Mutating an antibody against a ribosome-associated sigma 54 modulation protein

Target, from Rhodospirillaceae (possibly a single domain): MQNPLQITFHGIDHSEAVENRVREKVAKLEQFFDRITSCRVAIESDHKNSSNLHHKGNSYLVRIDLNVPGSELVVKRESDEHEDVYAALKGAFQAMERQLKEYVARSRGDVKSRANAS

Starting antibody Fv: VH: QVQLVESGGGVVRPGRSLRLSCAASGFTFSSYSMNWVRQAPGKGLEWVAYIEYDGSNKYYRDSVKGRFTISRDDSKNTLYLQMNSLRTEDTAVYYCARGPVNESEDVITIYGTAVWGLGTTVTVSS VL: DIVMTQSPLSLSVTPGEPASISCRSSQSLVDRFGITFLDWYLQKPGHSPQLLIYLGSKRASGVPDRFSGSGSGTEYTLKISRVEAEDVGVYYCMQNLQFPYTFGQGTKLEIK

Structure prediction before any mutation:
Amino acid sequence: MQNPLQITFHGIDHSEAVENRVREKVAKLEQFFDRITSCRVAIESDHKNSSNLHHKGNSYLVRIDLNVPGSELVVKRESDEHEDVYAALKGAFQAMERQLKEYVARSRGDVKSRANAS
Amino acid sequence: QVQLVESGGGVVRPGRSLRLSCAASGFTFSSYSMNWVRQAPGKGLEWVAYIEYDGSNKYYRDSVKGRFTISRDDSKNTLYLQMNSLRTEDTAVYYCARGPVNESEDVITIYGTAVWGLGTTVTVSS
Amino acid sequence: DIVMTQSPLSLSVTPGEPASISCRSSQSLVDRFGITFLDWYLQKPGHSPQLLIYLGSKRASGVPDRFSGSGSGTEYTLKISRVEAEDVGVYYCMQNLQFPYTFGQGTKLEIK
Repeated sequence: MQNPLQITFHGIDHSEAVENRVREKVAKLEQFFDRITSCRVAIESDHKNSSNLHHKGNSYLVRIDLNVPGSELVVKRESDEHEDVYAALKGAFQAMERQLKEYVARSRGDVKSRANAS
Repeated sequence: QVQLVESGGGVVRPGRSLRLSCAASGFTFSSYSMNWVRQAPGKGLEWVAYIEYDGSNKYYRDSVKGRFTISRDDSKNTLYLQMNSLRTEDTAVYYCARGPVNESEDVITIYGTAVWGLGTTVTVSS
Repeated sequence: DIVMTQSPLSLSVTPGEPASISCRSSQSLVDRFGITFLDWYLQKPGHSPQLLIYLGSKRASGVPDRFSGSGSGTEYTLKISRVEAEDVGVYYCMQNLQFPYTFGQGTKLEIK
């Protein structure tokens, strides 16, 4: 991947352990498809400021932006109330892996109809 | 060549039905969510209906809900709009369209291009 | 429903001069993940609409770089840095944040 992975945290303290887990998940995507040009991961917790008497689902918002030839794949996932950040990341990256597999399958079908470009 | 071609328009009296078809070619139709958009004579664009790429969800503007049904047949690369109980205010050119973005619950795919058909004319008059 | 309001509704421009079209929404078009759900389309006379800008500011493939989109929240602008004769037509903004998707009324651009 030519551009460095970008990881941002909002409403949650930076965690080297979480960052390392994200790097591991991204590396797995790169093993599957070697033409990923960039990846951005944003992790937000909506309970950081919450002493909210009515708050429901201390949750994580995970956004993954993956740039590939001709497309940008975006996962936007709000975790369930009791998921920890690692479970939230796992779910988001599973969705991204599914998206990437569908993209690869679609690109091969489209390439056959448009001649050999890539 | 990526292309959408509508057909099935015509002139009908109020209360009748029409079925519009949209033939897709040059791309993997089953991977894309699709829209119907209409334009009354001399008026602006009006979104009508949306169907997700896997057919799991369908959405309609309120004025057509219960009367129109969007559907797709991926084996024929064809999008449909069944229009029942037609009214004079349904008179328009109807376009099928593939938007620049597929969106489902947690997932967006951004393609950066859109494809519109040439349109088919529906006239509802007494 | 999200109401989309364009201004001006009509615009007459000398070739080579800039043009600017505004679009205002009745609520924010930016979701909790920071994604902006606003497209710009051009409908040339006698043609189907064509995409110019998507997701607020991204230029569609094949669209000249004289077209740019900007804005956030409830206010958006399409700019044409130097208008050319082939730019005539009706410009529409559209929100696709939530159903029903809605368009602005359109802005007719003409050449002086």

At the start, heavy-chain CDR-H3 pairs with the target strand spanning Glu72 to Lys76 and reaches the target's helical Gln99 and Arg106. Light-chain CDR-L1 covers target Leu61, Arg63 and Lys76. Numbering is sequential along each chain, and each mutant is compared with the template, the best design so far. All structures and binding outcomes here are computed, not measured.

1. Heavy-chain Gly99 makes no steady target contact, and heavy-chain Tyr111 rests against target Arg106. Where does heavy-chain G99F+Y111F land relative to the template? Prediction: above it, and both mutations are kept. Phe99 also lacks steady contact, while Phe111 grazes target Gly70, Ser71 and Arg106. Heavy-chain Glu103 and Asp106 lose their salt bridges, so the contacts do not explain the gain.

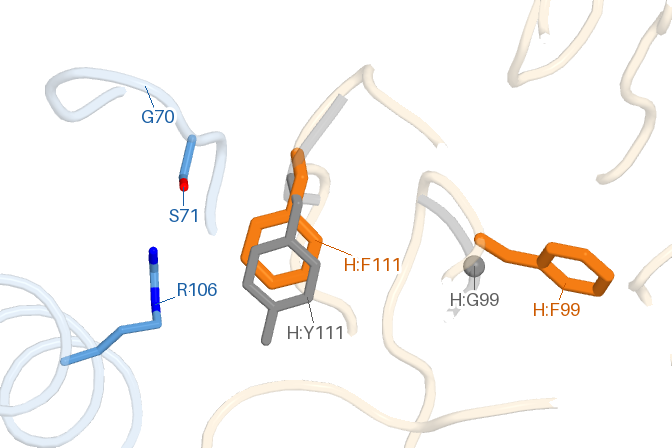
Heavy-chain G99F+Y111F, with old side chains gray, new ones orange, and target Gly70, Ser71 and Arg106 blue. Each close-up shows one of several predicted models, with close polar atoms joined by dashes; the description keeps to bonds found in a majority of the models.

2. Heavy-chain Ile110 pairs backbones with target Glu72 and touches Val74, light-chain Asp31 salt-bridges target Lys76, and light-chain Ile35 lies against target Arg63 and Lys76. Is heavy-chain I110R + light-chain D31W+I35D a gain or a loss for binding? Prediction: seemingly a large loss. No reliable binding pose emerges. Removing a salt bridge and charging two nonpolar positions could each contribute.

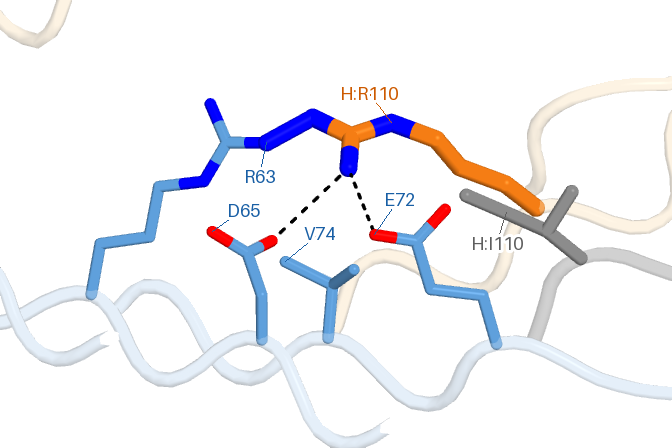
Heavy-chain I110R with target Arg63, Asp65, Glu72 and Val74.

3. Heavy-chain Ile108 meets target Val74 through backbone pairing and packing, while light-chain Arg32 touches target Leu61 and salt-bridges Glu78. Does heavy-chain I108F + light-chain R32N hold the target more firmly? Prediction: no, far less firmly. The pose becomes uncertain, perhaps because the ring crowds the strand or asparagine cannot replace the salt bridge.

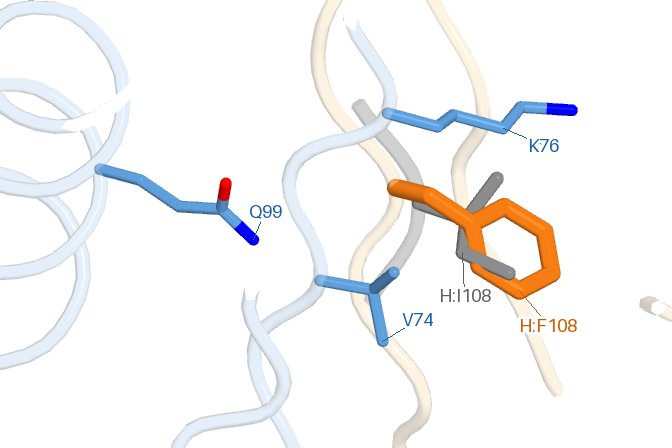
Heavy-chain I108F with target Val74, Lys76 and Gln99.

4. Light-chain Ile35 lies against target Arg63 and Lys76. Might light-chain I35E bind more poorly? Prediction: yes, much poorer binding is expected, with no dependable pose. Although an acid looks complementary to these basic residues, their long hydrocarbon stems probably favor a nonpolar neighbor.

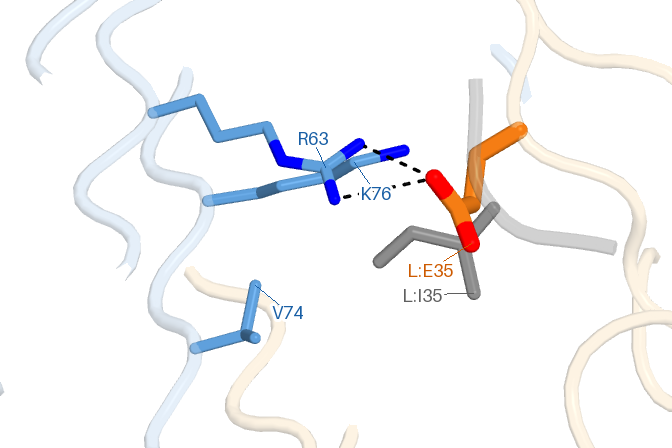
Light-chain I35E with target Arg63, Val74 and Lys76.

5. Light-chain Arg32 contacts target Leu61 and Glu78, and light-chain Ile35 contacts target Arg63 and Lys76. Could light-chain R32N+I35T boost binding? Prediction: no, it likely reduces binding sharply. The antibody cannot be placed reliably. Smaller polar residues may sacrifice both charge pairing and packing.

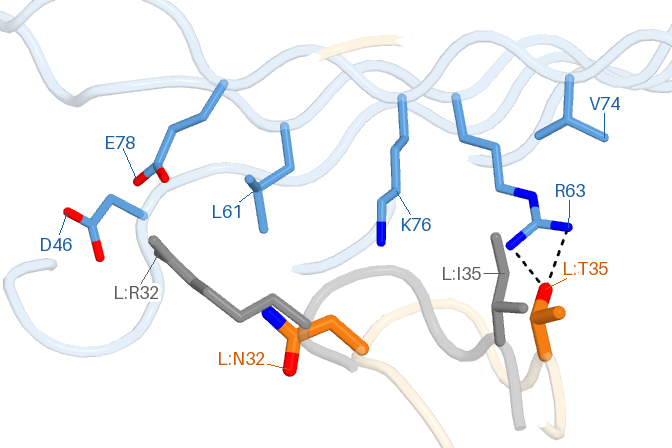
Light-chain R32N+I35T with target Leu61, Arg63, Lys76 and Glu78.

6. Heavy-chain Phe111 grazes target Gly70, Ser71 and Arg106. Light-chain Phe33 nestles among target Leu61, Arg63, Lys76 and Arg77. Where does heavy-chain F111E + light-chain F33Y land? Prediction: far below the template, without a trustworthy pose. Added polarity may be unwelcome at either position.

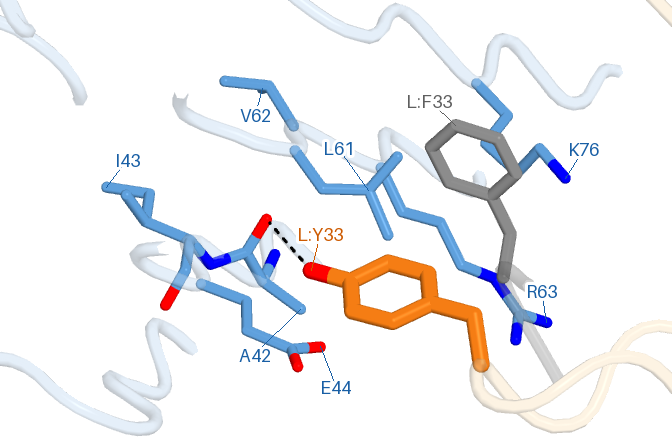
Light-chain F33Y with target Glu44, Leu61, Arg63 and Lys76.

7. Heavy-chain Val107 touches target Gln99, and light-chain Phe33 sits among target Leu61, Arg63, Lys76 and Arg77. Is heavy-chain V107M + light-chain F33E a gain or a loss? Prediction: seemingly a heavy loss, leaving the pose unresolved. Trading a well-packed ring for an acid is a plausible cause, though methionine may contribute.

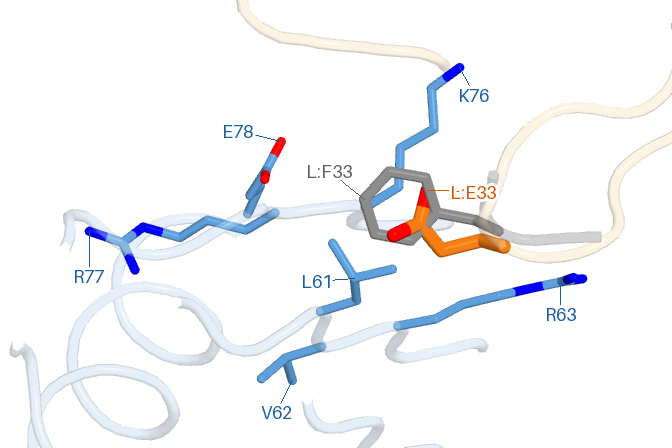
Light-chain F33E, overlaid on the template's pose, with target Leu61, Arg63, Lys76 and Arg77.

8. Heavy-chain Tyr32 brushes target Arg106, and light-chain Arg32 salt-bridges target Glu78. Does heavy-chain Y32W + light-chain R32Q hold the target more firmly? Prediction: no, much less firmly. No convincing complex forms. The missing positive charge may matter, but so may tryptophan's bulk.

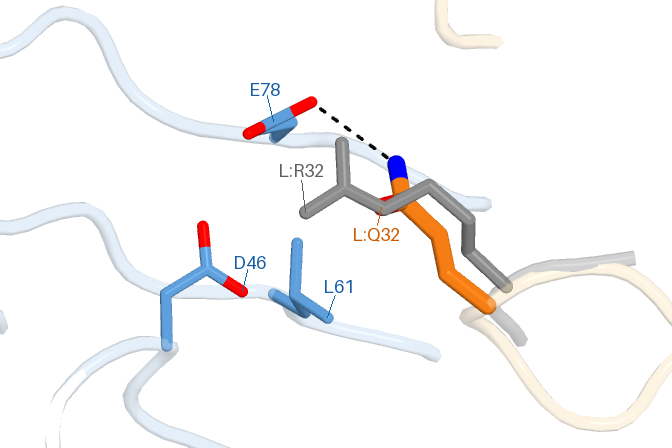
Light-chain R32Q with target Asp46, Leu61 and Glu78.

9. Heavy-chain Phe111 lightly contacts target Gly70, Ser71 and Arg106. Might the heavy-chain reversion F111Y bind more poorly? Prediction: yes, far poorer binding is expected, with an uncertain pose. The hydroxyl seems costly alongside heavy-chain Phe99, although the starting design accommodates it. These light contacts do not explain so large an effect.

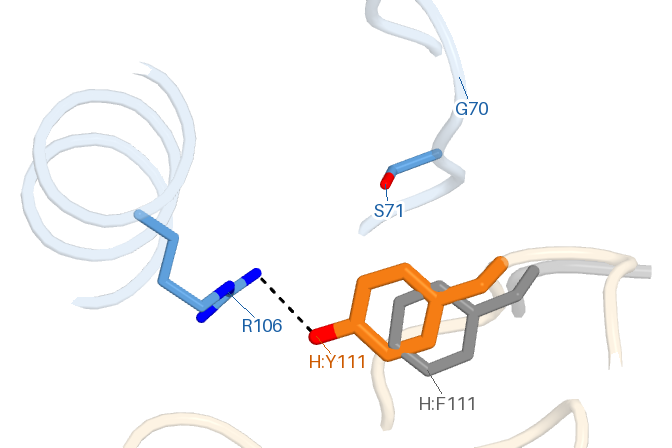
Heavy-chain F111Y with target Gly70, Ser71 and Arg106.

10. Heavy-chain Tyr32 only skims target Arg106. Could heavy-chain Y32N boost binding? Prediction: no, it likely weakens binding greatly. No reliable pose remains. The faint contact hardly accounts for this, so the ring may also support the antibody's own loops.

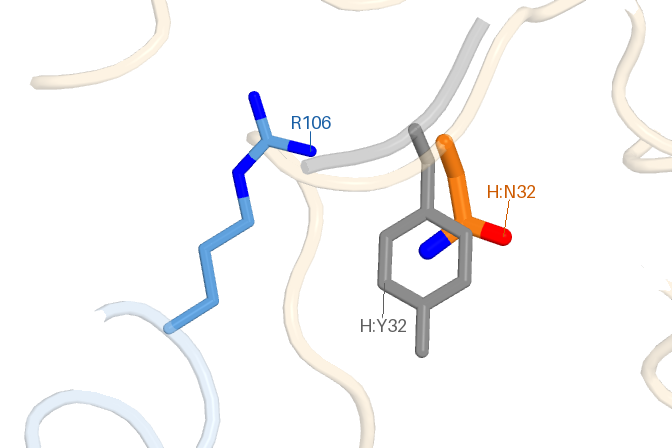
Heavy-chain Y32N with target Arg106.

11. Heavy-chain Ser31 rests against target Arg106, while heavy-chain Thr109 touches target Leu73 and hydrogen-bonds to Gln99. Where does heavy-chain S31G+T109A land? Prediction: above the template, and both mutations carry forward. The smaller residues make only glancing contacts, but heavy-chain Thr28 now hydrogen-bonds to the backbone of target Arg106 and Gly109. Trimming one or both side chains may let CDR-H1 settle nearer the helix.

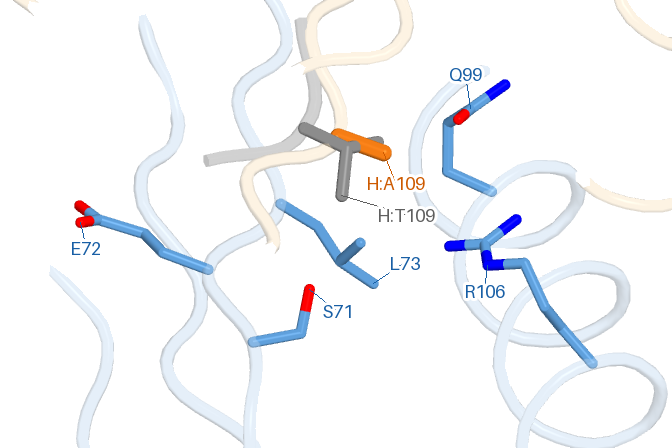
Heavy-chain T109A with target Glu72, Leu73, Gln99 and Arg106.

12. Heavy-chain Phe111 now packs against target Arg106, while light-chain Phe99 has no steady target contact. Is heavy-chain F111L + light-chain F99Y a gain or a loss? Prediction: seemingly a large loss. Leu111 merely brushes target Gly70 and Ser71, and Tyr99 adds no steady contact. Losing the ring against arginine may outweigh gains elsewhere, including a salt bridge from heavy-chain Glu103 to target Lys76, though neither mutation is tested alone.

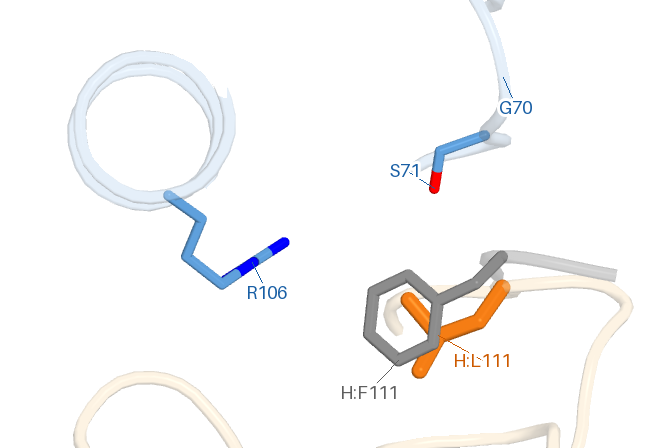
Heavy-chain F111L with target Gly70, Ser71 and Arg106.

13. Heavy-chain Ile108 pairs backbones with target Val74 and leans on Lys76. Does heavy-chain I108L hold the target more firmly? Prediction: yes, more firmly, and it joins the template. Leu108 keeps the backbone bond but loses that packing, so the contacts leave the gain unexplained. Leucine's different branching may suit the loop better.

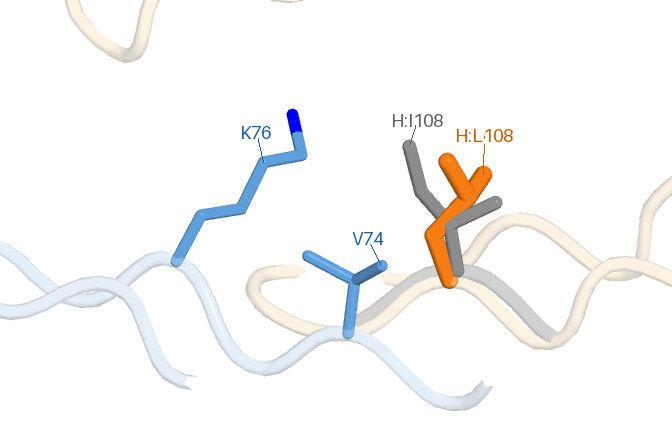
Heavy-chain I108L with target Val74 and Lys76.

14. Heavy-chain Ile110 meets target Glu72 through backbone pairing and packing, and light-chain Phe37 grazes target Lys76. Might heavy-chain I110T + light-chain F37M bind more poorly? Prediction: yes, much poorer binding is expected, with no credible pose. Either mutation could remove nonpolar support for the paired strands.

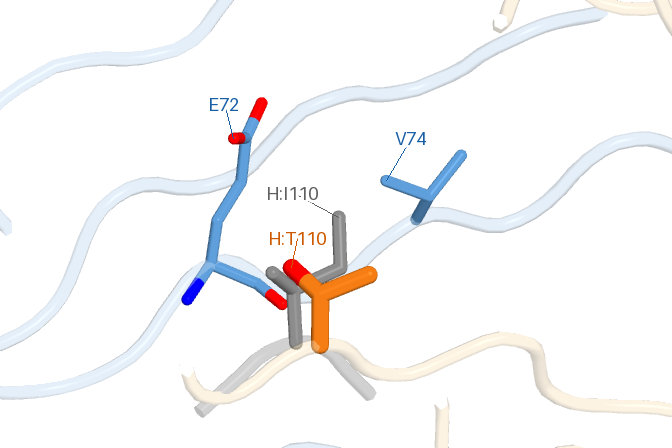
Heavy-chain I110T, overlaid on the template's pose, with target Glu72 and Val74.

15. Heavy-chain Val107 touches target Gln99, heavy-chain Ala109 skims target residues including Leu73 and Gln99, and light-chain Phe37 grazes target Lys76. Could heavy-chain V107T+A109T + light-chain F37Y boost binding? Prediction: yes, it likely does, and all three are kept. Thr107 retains valine's contact, and the restored Thr109 packs against target Leu73. Thr109 and the heavy-chain Leu108 backbone hydrogen-bond to target Gln99, as Tyr37 does to target Lys76. These polar contacts probably help, but no single mutation can be credited.

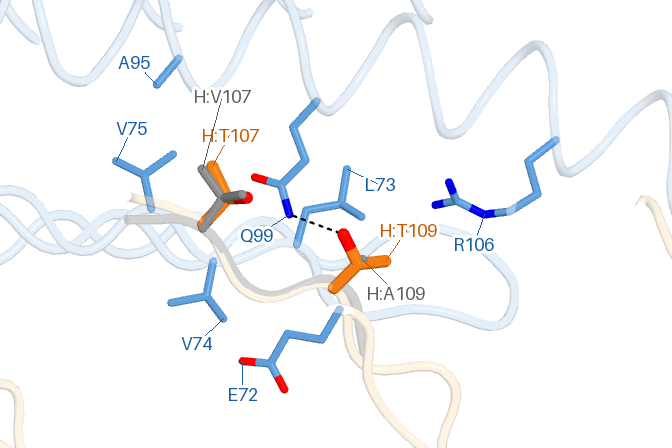
Heavy-chain V107T+A109T with target Leu73, Val75, Ala95 and Gln99.

16. Heavy-chain Tyr53 packs against and hydrogen-bonds to target Glu102, while heavy-chain Gly112 makes no steady contact. Where does heavy-chain Y53K+G112P land? Prediction: on par, so the template stays. Lys53 salt-bridges target Glu102 but sits near positive Arg106, and Pro112 brushes target Gly70. CDR-H3 gains contacts with target Ser71 and Val74 while losing packing against Leu73. The gains and costs may cancel.

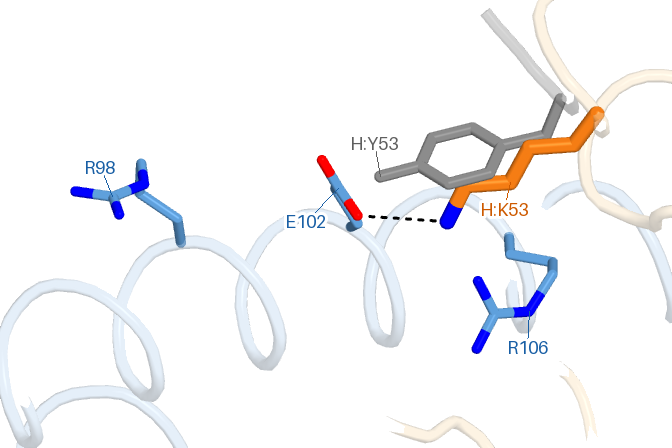
Heavy-chain Y53K with target Arg98, Glu102 and Arg106.

The best design is mutant 15, predicted to bind far better than the start. It carries heavy-chain S31G+G99F+V107T+I108L+Y111F and light-chain F37Y.

Final sequence: VH: QVQLVESGGGVVRPGRSLRLSCAASGFTFSGYSMNWVRQAPGKGLEWVAYIEYDGSNKYYRDSVKGRFTISRDDSKNTLYLQMNSLRTEDTAVYYCARFPVNESEDTLTIFGTAVWGLGTTVTVSS VL: DIVMTQSPLSLSVTPGEPASISCRSSQSLVDRFGITYLDWYLQKPGHSPQLLIYLGSKRASGVPDRFSGSGSGTEYTLKISRVEAEDVGVYYCMQNLQFPYTFGQGTKLEIK

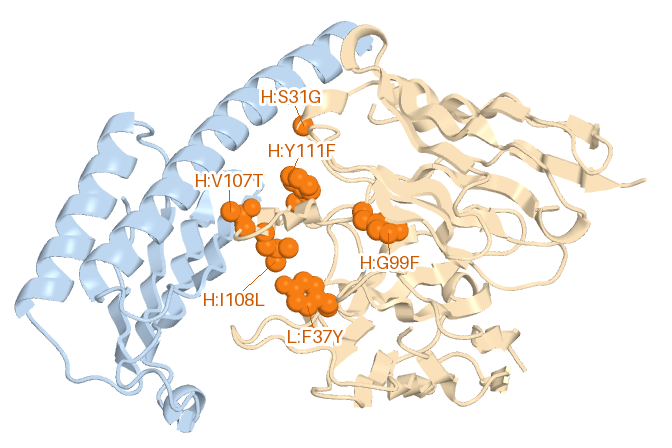
The final complex, with the target pale blue, the antibody pale orange, and side chains differing from the start as orange spheres.

For this target, the predictions favor a heavy-chain CDR-H3 whose backbone at Asp106, Leu108 and Ile110 pairs with target Lys76, Val74 and Glu72. On the heavy chain, they prefer leucine over isoleucine at 108, phenylalanine at 111 and tyrosine at 32, with both rings against target Arg106. Hydrogen-bonding side chains suit the rest of the helix: heavy-chain Thr28, Tyr53 and Thr109 meet target Asp110, Glu102 and Gln99, although positions 53 and 109 allow some change.

On the light chain, the favored arrangement places nonpolar Phe33 and Ile35 against target Arg63 and Lys76. Around them, acidic Asp31 and hydroxyl-bearing Tyr37 engage target Lys76, and basic Arg32 pairs with target Asp46 and Glu78. The clearest mutations to avoid are light-chain I35E, heavy-chain Y32N and heavy-chain F111Y, each unfavorable alone. Replacing light-chain Arg32, light-chain Phe33 or heavy-chain Ile110 also looks risky, though that evidence comes only from combined mutations.